# Reshaping a nanobody interface with YgiN

The target is the quinol monooxygenase YgiN from Pedobacter cryoconitis: MITYITKFQSDGAESSAALKSIFAELQKNTPLEPGCISYQVYTTENHPDLFYILEKWQSQQDFEGHLEVIRAGSYIEKASEYITEAIESIKLLEFN

The starting binder is a nanobody: QVQLVETGGGLVQPGGSLRLSCAASGFRFRMTDMGWARQVPGKGLEWVSYIDTNNDTDYQDSVKGRFTISRDNAKSTVYLQMNSLKPEDTAVYYCATVAKLDDGDVWFFSWGQGTQVTVSS

The predicted pose of the binder on its target:
């Protein structure tokens, strides 16, 4: 099982709304992809322009299949118009 | 629409140097991690170098100390300086938008048509 958390930082209501539109499409469609265990966008209580995506995949290969979907839809380039920091994605390991 | 145009390839003798350039448009370049990949004939695409939006860089082991990646955000251009070239560096070189995965692999999202580098006597 592969877990990633990805941070998106924006700088205002218009940019955040545009990101949310992108995220809504991804959150709707990504669970239908092979090996997707979960895919969830999080907003924050006190930071309205800060977003996280927590995603879990059965295998690294399934996650890489998702990256092909991201590439085909140009999602990285689309999101680049609305962020103020580079997209940060970190692989998570369970704490035991 | 995303466009990446590589230039600067050519024929060079072993030990020689080339500088590749990549002109980017259609996205916010300064907010996007960039990199170079290469395709050796008959083989898959392999990562060469990566530069993030903070100008932090990394290189595949086989090119470390010989290749230098840089970016100019004002010109939306990424460069690859290639020194001490070897015959095994012969490939089509692609400029790409990238993300570096935690396992060390570099994933490519958009890339250009490529520029041929041939290192031969």
């Amino acid at each position: 099982m592969i877990t990633y958390i990805t941070k998106f930082q924006s700088d205002g209501a218009e940019s955040s709304a545009a990101l949310k539109s992108i995220f809504a499409e991804l959150q709707k469609n990504t669970p239908l992809e092979p090996g997707c265990i979960s895919y969830q966008v999080y907003t924050t209580e006190n930071h309205p322009d800060l977003f996280y995506i927590l995603e879990k995949w059965q295998s690294q290969q399934d996650f890489e299949g998702h990256l092909e979907v991201i590439r085909a839809g140009s999602y990285i380039e689309k999101a680049s118009e609305y962020i103020t920091e580079a997209i940060e994605s970190i692989k998570l390991l369970e704490f035991n | 629409q995303v466009q990446l145009v590589e230039t600067g390839g050519g024929l060079v003798q072993p030990g020689g140097s080339l500088r590749l350039s990549c002109a980017a448009s259609g996205f916010r370049f300064r907010m996007t991690d960039m990199g170079w990949a290469r395709q050796v004939p008959g083989k898959g695409l392999e990562w060469v170098s990566y530069i993030d939006t903070n100008n932090d860089t990394d290189y595949q082991d086989s090119v470390k100390g010989r290749f230098t990646i840089s970016r100019d955000n004002a010109k939306s251009t990424v460069y690859l300086q290639m020194n001490s070239l070897k015959p095994e560096d012969t490939a089509v070189y692609y400029c790409a938008t990238v993300a570096k995965l935690d396992d060390g692999d570099v994933w490519f999202f958009s890339w250009g048509q490529g520029t041929q580098v041939t290192v031969s006597s």

The nanobody's CDR3 lies against a helical surface that includes target Leu67, Ile70, Arg71, Ile76 and Glu77, and reaches a strand at target Lys91. CDR1 and CDR2 cover the stretch from target Glu77 into the loop at Ile83 to Ala86.

All structures and effects described here come from computation, not experiment. Numbering is sequential along each chain, without an antibody scheme. Every mutation is in the nanobody, and each variant is compared with the incumbent, the best design so far.

## Polar contacts of CDR3 and CDR1

Asp102Ser, in CDR3, leaves predicted binding about the same. Both residues hydrogen-bond to the backbone of target Lys91, but serine gives up the packing against target Ile90 and Lys91, which suggests that this packing adds little. The starting design remains the incumbent.

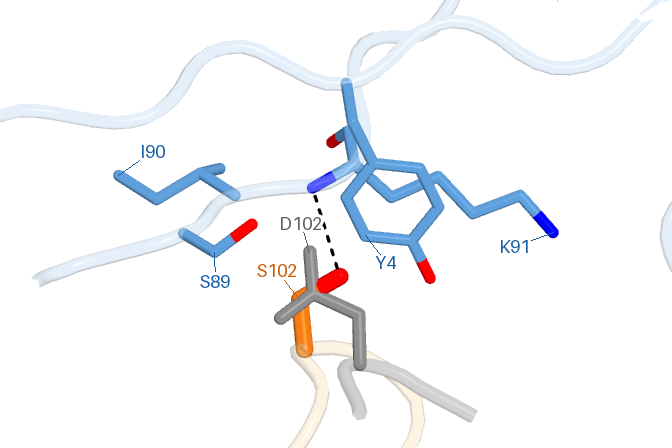
Asp102Ser, with the old side chain in gray, the new one in orange, and target Tyr4, Ser89, Ile90 and Lys91 in blue. In every panel, a dashed line is a polar contact in that particular model; the text follows the consensus of the predictions, so the two can differ.

Ser110Tyr, also in CDR3, is predicted to weaken binding. Serine hydrogen-bonds to target Glu77, whereas the tyrosine variant cannot be placed reliably on the target. A bulky ring may not fit where the small hydroxyl does.

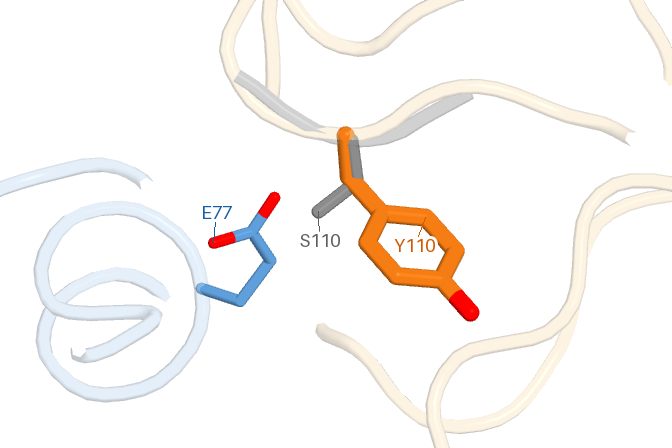
Ser110Tyr near target Glu77, with the variant laid onto the earlier design's pose.

Arg28Asn, in CDR1, is predicted to stabilize the complex and becomes the incumbent. Backbone hydrogen bonds and packing with target Ser80 and Glu81 persist, while the side chain's hydrogen bond moves from the backbone of Glu81 to that of Ser80. The short amide may bond with less loss of freedom than a long, flexible arginine.

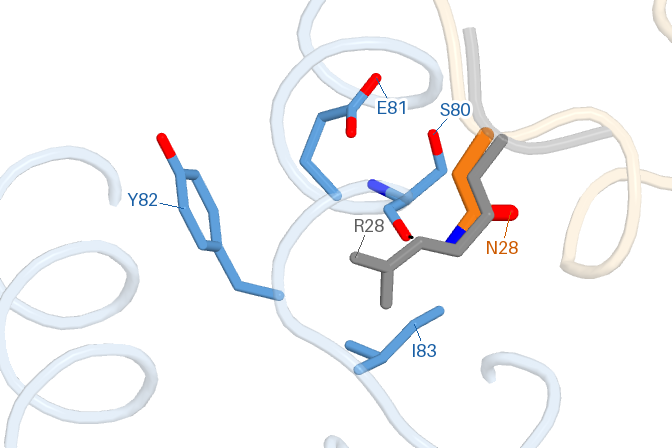
Arg28Asn beside target Ser80, Glu81, Tyr82 and Ile83.

## Around target Arg71 and Ala86

The predicted effect of Phe108Trp, in CDR3, is negative. Phenylalanine only grazes target Arg71, and tryptophan gains a backbone hydrogen bond to it. That gain does not explain the result, though the larger ring may be harder to accommodate.

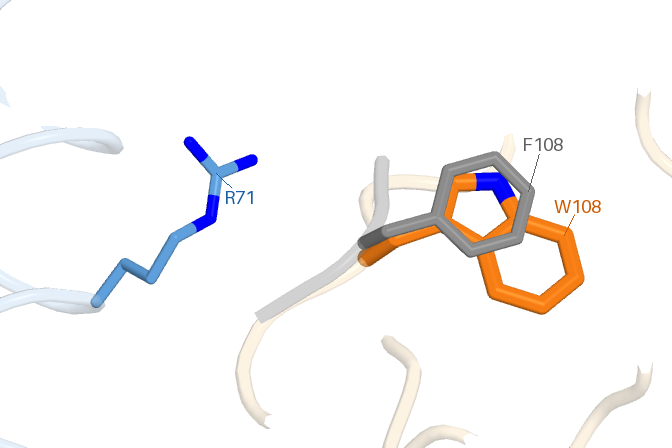
Phe108Trp beside target Arg71.

With Thr53Val, in CDR2, predicted binding is stronger, and the mutation is kept. Both residues rest against Ala86 in the target loop. Valine replaces a hydroxyl with a methyl at nearly the same size, which probably makes it a better partner for nonpolar alanine.

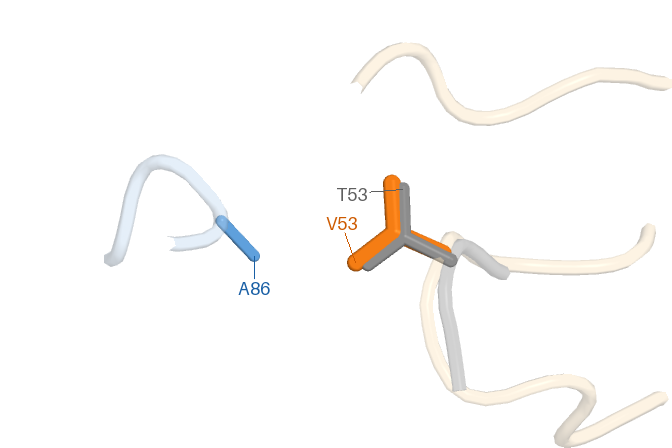
Thr53Val beside target Ala86.

Phe109Ser, in CDR3, is predicted to destabilize the complex greatly. The incumbent's ring sits against target Ile70, Arg71 and Ile76, and with serine no dependable binding arrangement emerges. The likely cost is lost hydrophobic cover over the two isoleucines.

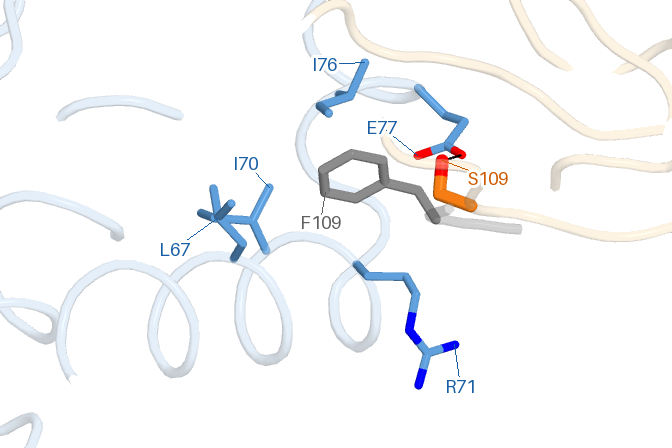
Phe109Ser among target Leu67, Ile70, Arg71, Ile76 and Glu77.

A variant combining Phe108Leu and Phe109Ser is predicted to bind more weakly. Leu108, like phenylalanine, only brushes target Arg71. Ser109 hydrogen-bonds to target Glu77, apparently too little to replace the ring's packing. The setback is smaller than with Phe109Ser alone, but neither mutation is kept.

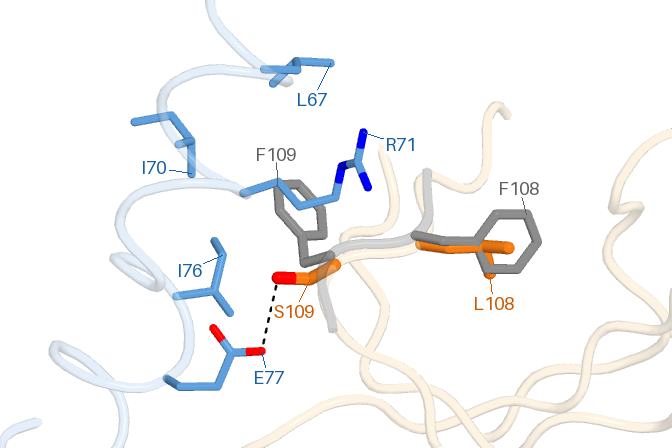
Phe109Ser and Phe108Leu with target Leu67, Ile70, Arg71, Ile76 and Glu77.

## CDR1 beside target Ser80 and Glu81

Asn28Lys is predicted to weaken binding, so asparagine stays. Lysine retains the backbone bonds and packing with target Ser80 and Glu81, but its side chain bonds to the backbone of target Ile83 instead of Ser80. Together with the arginine comparison, this suggests that a compact, neutral donor suits the site better than a long cation, despite the nearby glutamate.

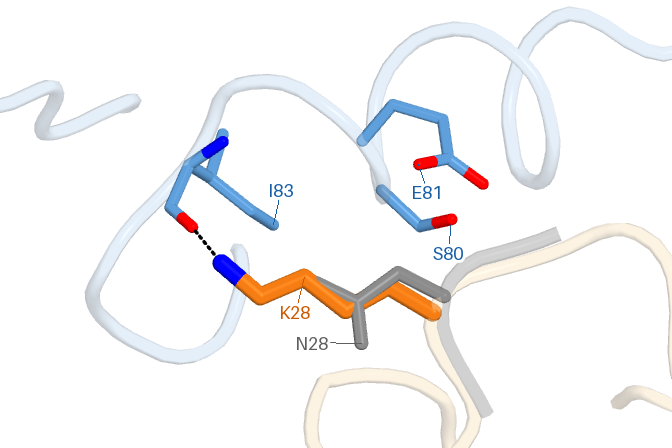
Asn28Lys beside target Ser80, Glu81 and Ile83.

Gly26Tyr, in CDR1, has a negative predicted effect. Either residue makes only marginal contact with target Glu81, so the contacts offer no explanation. Glycine may allow a loop shape that tyrosine disfavors.

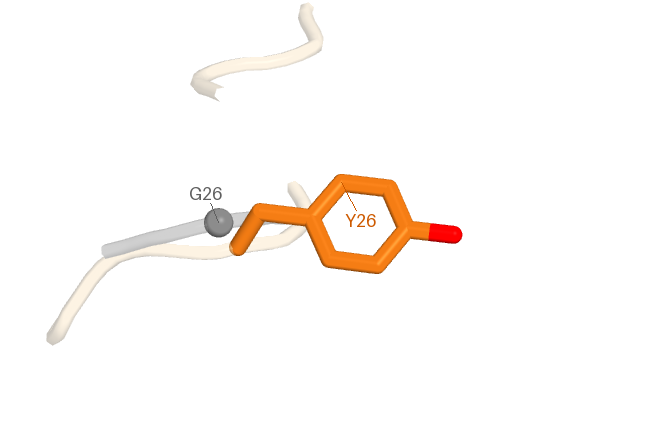
Gly26Tyr, with no target residue close enough to be drawn.

## CDR3 and its neighboring loops

Leu101His, in CDR3, makes predicted binding much weaker. Leucine lies against target Leu67, whereas histidine meets target Tyr4 and Phe63. Elsewhere, binder Phe109 picks up target Leu67, but binder Asp102 and Trp107 lose their packing with target Lys91 and Glu68, respectively. Binder Asp105 also no longer sits near the like-charged target Glu64. The polar ring seems to unsettle much of the loop.

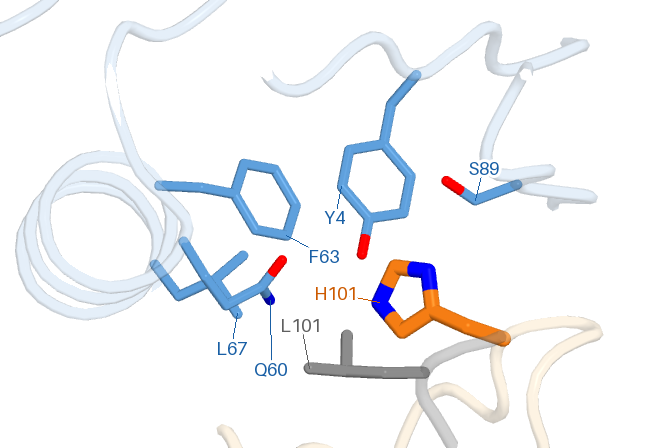
Leu101His among target Tyr4, Gln60, Phe63, Leu67 and Ser89.

Val53Ile with Asp102Thr is predicted to destabilize the complex severely. Ile53 still meets target Ala86. Thr102 keeps the contact with target Ile90 and the bond to the backbone of target Lys91, but loses the packing against that lysine. These modest changes do not explain so large a loss, and neither mutation can be singled out.

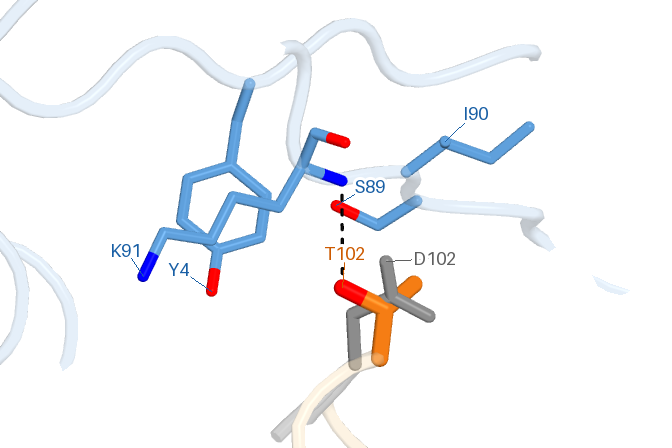
Asp102Thr with target Tyr4, Ser89, Ile90 and Lys91.

The variant carrying Phe27Val in CDR1 and Asp105Gly in CDR3 is predicted to bind far more weakly. It removes a ring that rests on target Glu77 and a negative charge near target Glu64, and its position on the target is uncertain. Lost packing, a floppier CDR3 or both could be responsible.

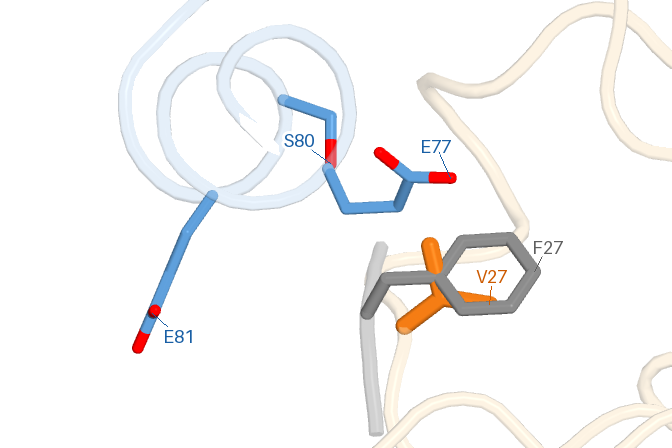
Phe27Val near target Glu77, Ser80 and Glu81.

Phe108Leu on its own is predicted to strengthen binding, and it joins Asn28 and Val53 in the incumbent. Contact with target Arg71 is minimal before and after, so it does not account for the gain. The order of leucine over phenylalanine over tryptophan suggests that less bulk here helps CDR3 settle.

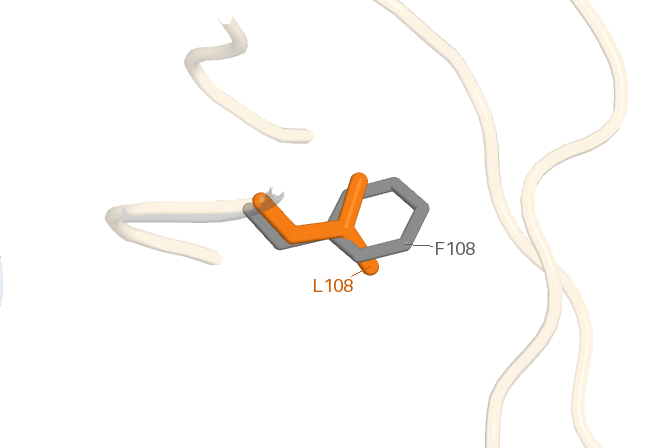
Phe108Leu, with no target residue near enough to be drawn.

Val53Thr, a return to the starting residue, is predicted to destabilize the complex. Contact with target Ala86 persists, but the hydroxyl is back. The apparent preference for a nonpolar partner thus holds with Leu108 present, and valine stays.

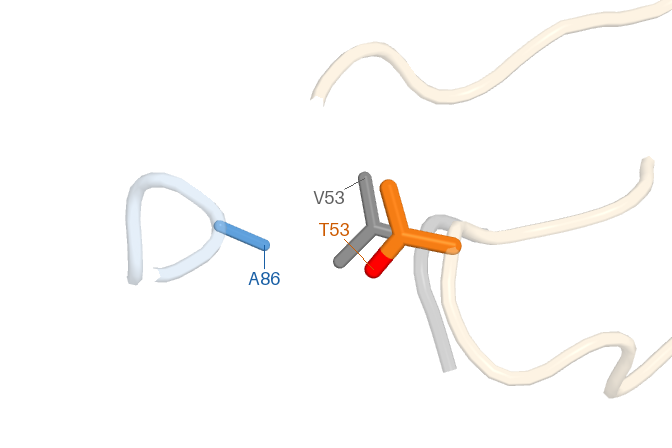
Val53Thr beside target Ala86.

## The target's acidic helical surface and adjoining loop

Asp105Asn has an essentially neutral predicted effect and is not kept. The amide removes a like-charge pairing with target Glu64 but finds no steady partner, and binder Trp107 loses its contact with target Glu68. The changes may offset each other, or the repulsion may matter little.

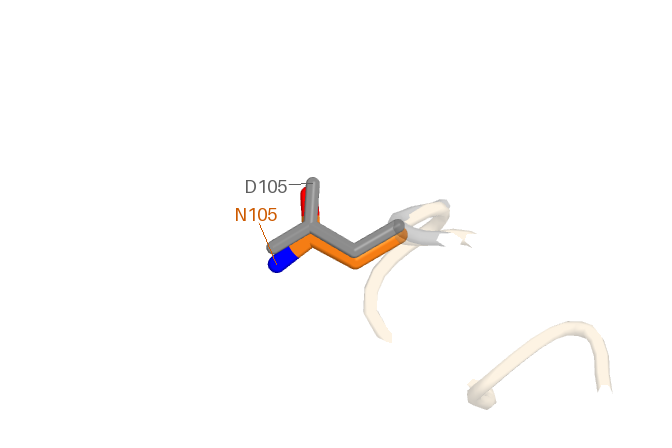
Asp105Asn, with no target residue close enough to be shown.

Trp107Arg with Ser110Tyr, both in CDR3, is predicted to weaken binding sharply. In the incumbent, tryptophan spans target Glu64, Leu67 and Glu68, and serine bonds to target Glu77. The variant has no reliable placement, so there is no evidence that arginine pairs with the glutamates. Ser110Tyr was already unfavorable in an earlier design, and arginine's share of the loss is uncertain.

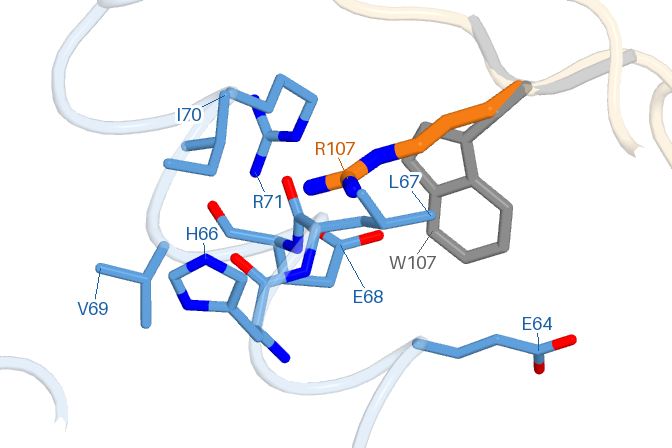
Trp107Arg laid onto the earlier design's pose, with target Glu64, His66, Leu67, Glu68, Val69, Ile70 and Arg71.

With Phe27His, predicted binding is weaker. Both rings lie against target Glu77, so no lost contact explains the result. The larger, less polar phenyl ring may cover the glutamate's methylene groups better.

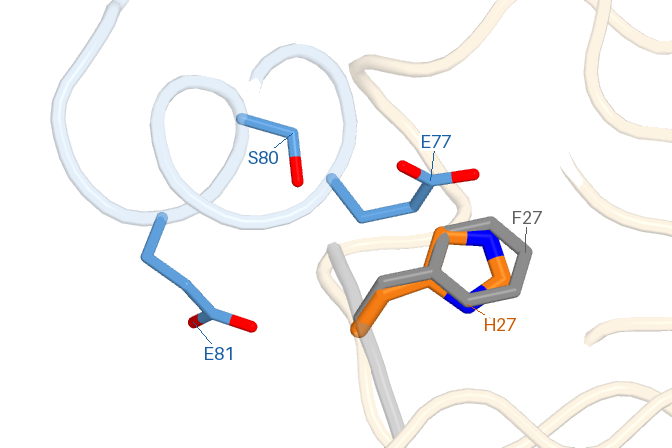
Phe27His near target Glu77, Ser80 and Glu81.

The variant with Met31Val in CDR1 and Trp107Phe in CDR3 is predicted to bind more tightly and becomes the incumbent. Val31 keeps methionine's contacts with target Ile83, Thr84 and Glu85 and adds Ser80. Phe107 retains target Leu67 and Glu68 and exchanges Glu64 for Arg71. Meanwhile, binder Asn28, Thr97 and Leu101 lose packing with target Glu81, Glu77 and Leu67, respectively. The smaller hydrophobic side chains may let the loops seat better, but their contributions cannot be separated.

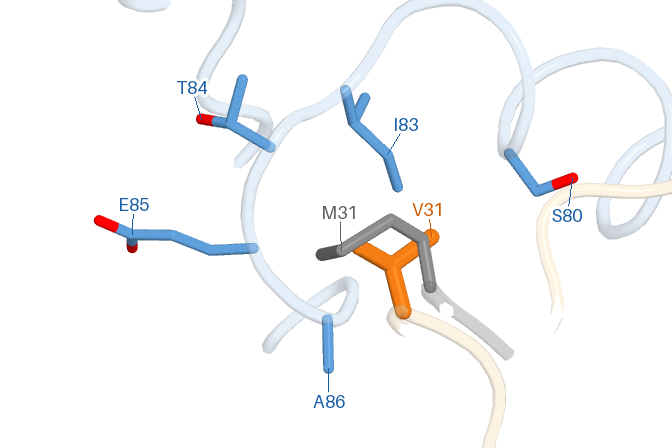
Met31Val with target Ser80, Ile83, Thr84, Glu85 and Ala86.

## The whole interface

The best design carries Arg28Asn, Met31Val, Thr53Val, Trp107Phe and Phe108Leu. It is predicted to bind far more tightly than the starting nanobody, and its interface is modelled with confidence.

Its sequence is: QVQLVETGGGLVQPGGSLRLSCAASGFNFRVTDMGWARQVPGKGLEWVSYIDVNNDTDYQDSVKGRFTISRDNAKSTVYLQMNSLKPEDTAVYYCATVAKLDDGDVFLFSWGQGTQVTVSS

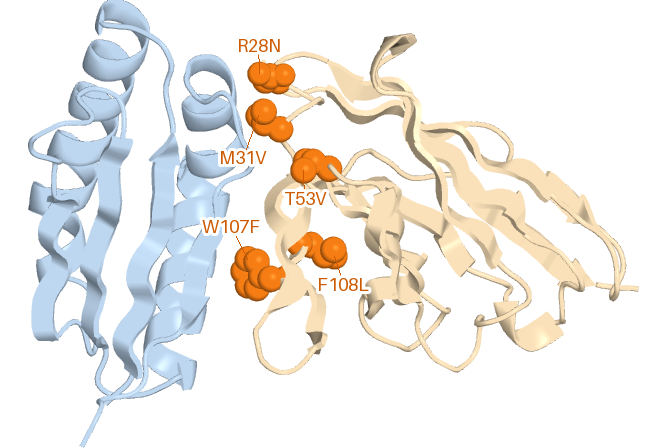
The final complex, with the target in pale blue, the binder in pale orange and the side chains that differ from the start as orange spheres.

The predictions favor hydrophobic cover of the target's helical surface. Binder Phe109 lies over target Ile70, Arg71 and Ile76, with binder Phe107 alongside on target Leu67, Glu68 and Arg71. Leucine is preferred to histidine at binder position 101, which ends up against target Glu64, and to either aromatic residue tried at 108.

Around target Glu77, the favored design has binder Phe27 for packing, with the small hydroxyl residues Thr97 and Ser110 for hydrogen bonds, although Thr97 is never varied. Toward the target loop, compact binder side chains fare best: Asn28 bonding to the backbone of target Ser80, Val53 against target Ala86, and Val31, which is supported only in combination with Phe107.

Serine at binder position 102 and asparagine at 105 are tolerated without predicted gain. The predictions argue against extra bulk at 26, 108 and 110, long cations at 28, and polar replacements for the hydrophobic residues at 27, 53 and especially 101 and 109.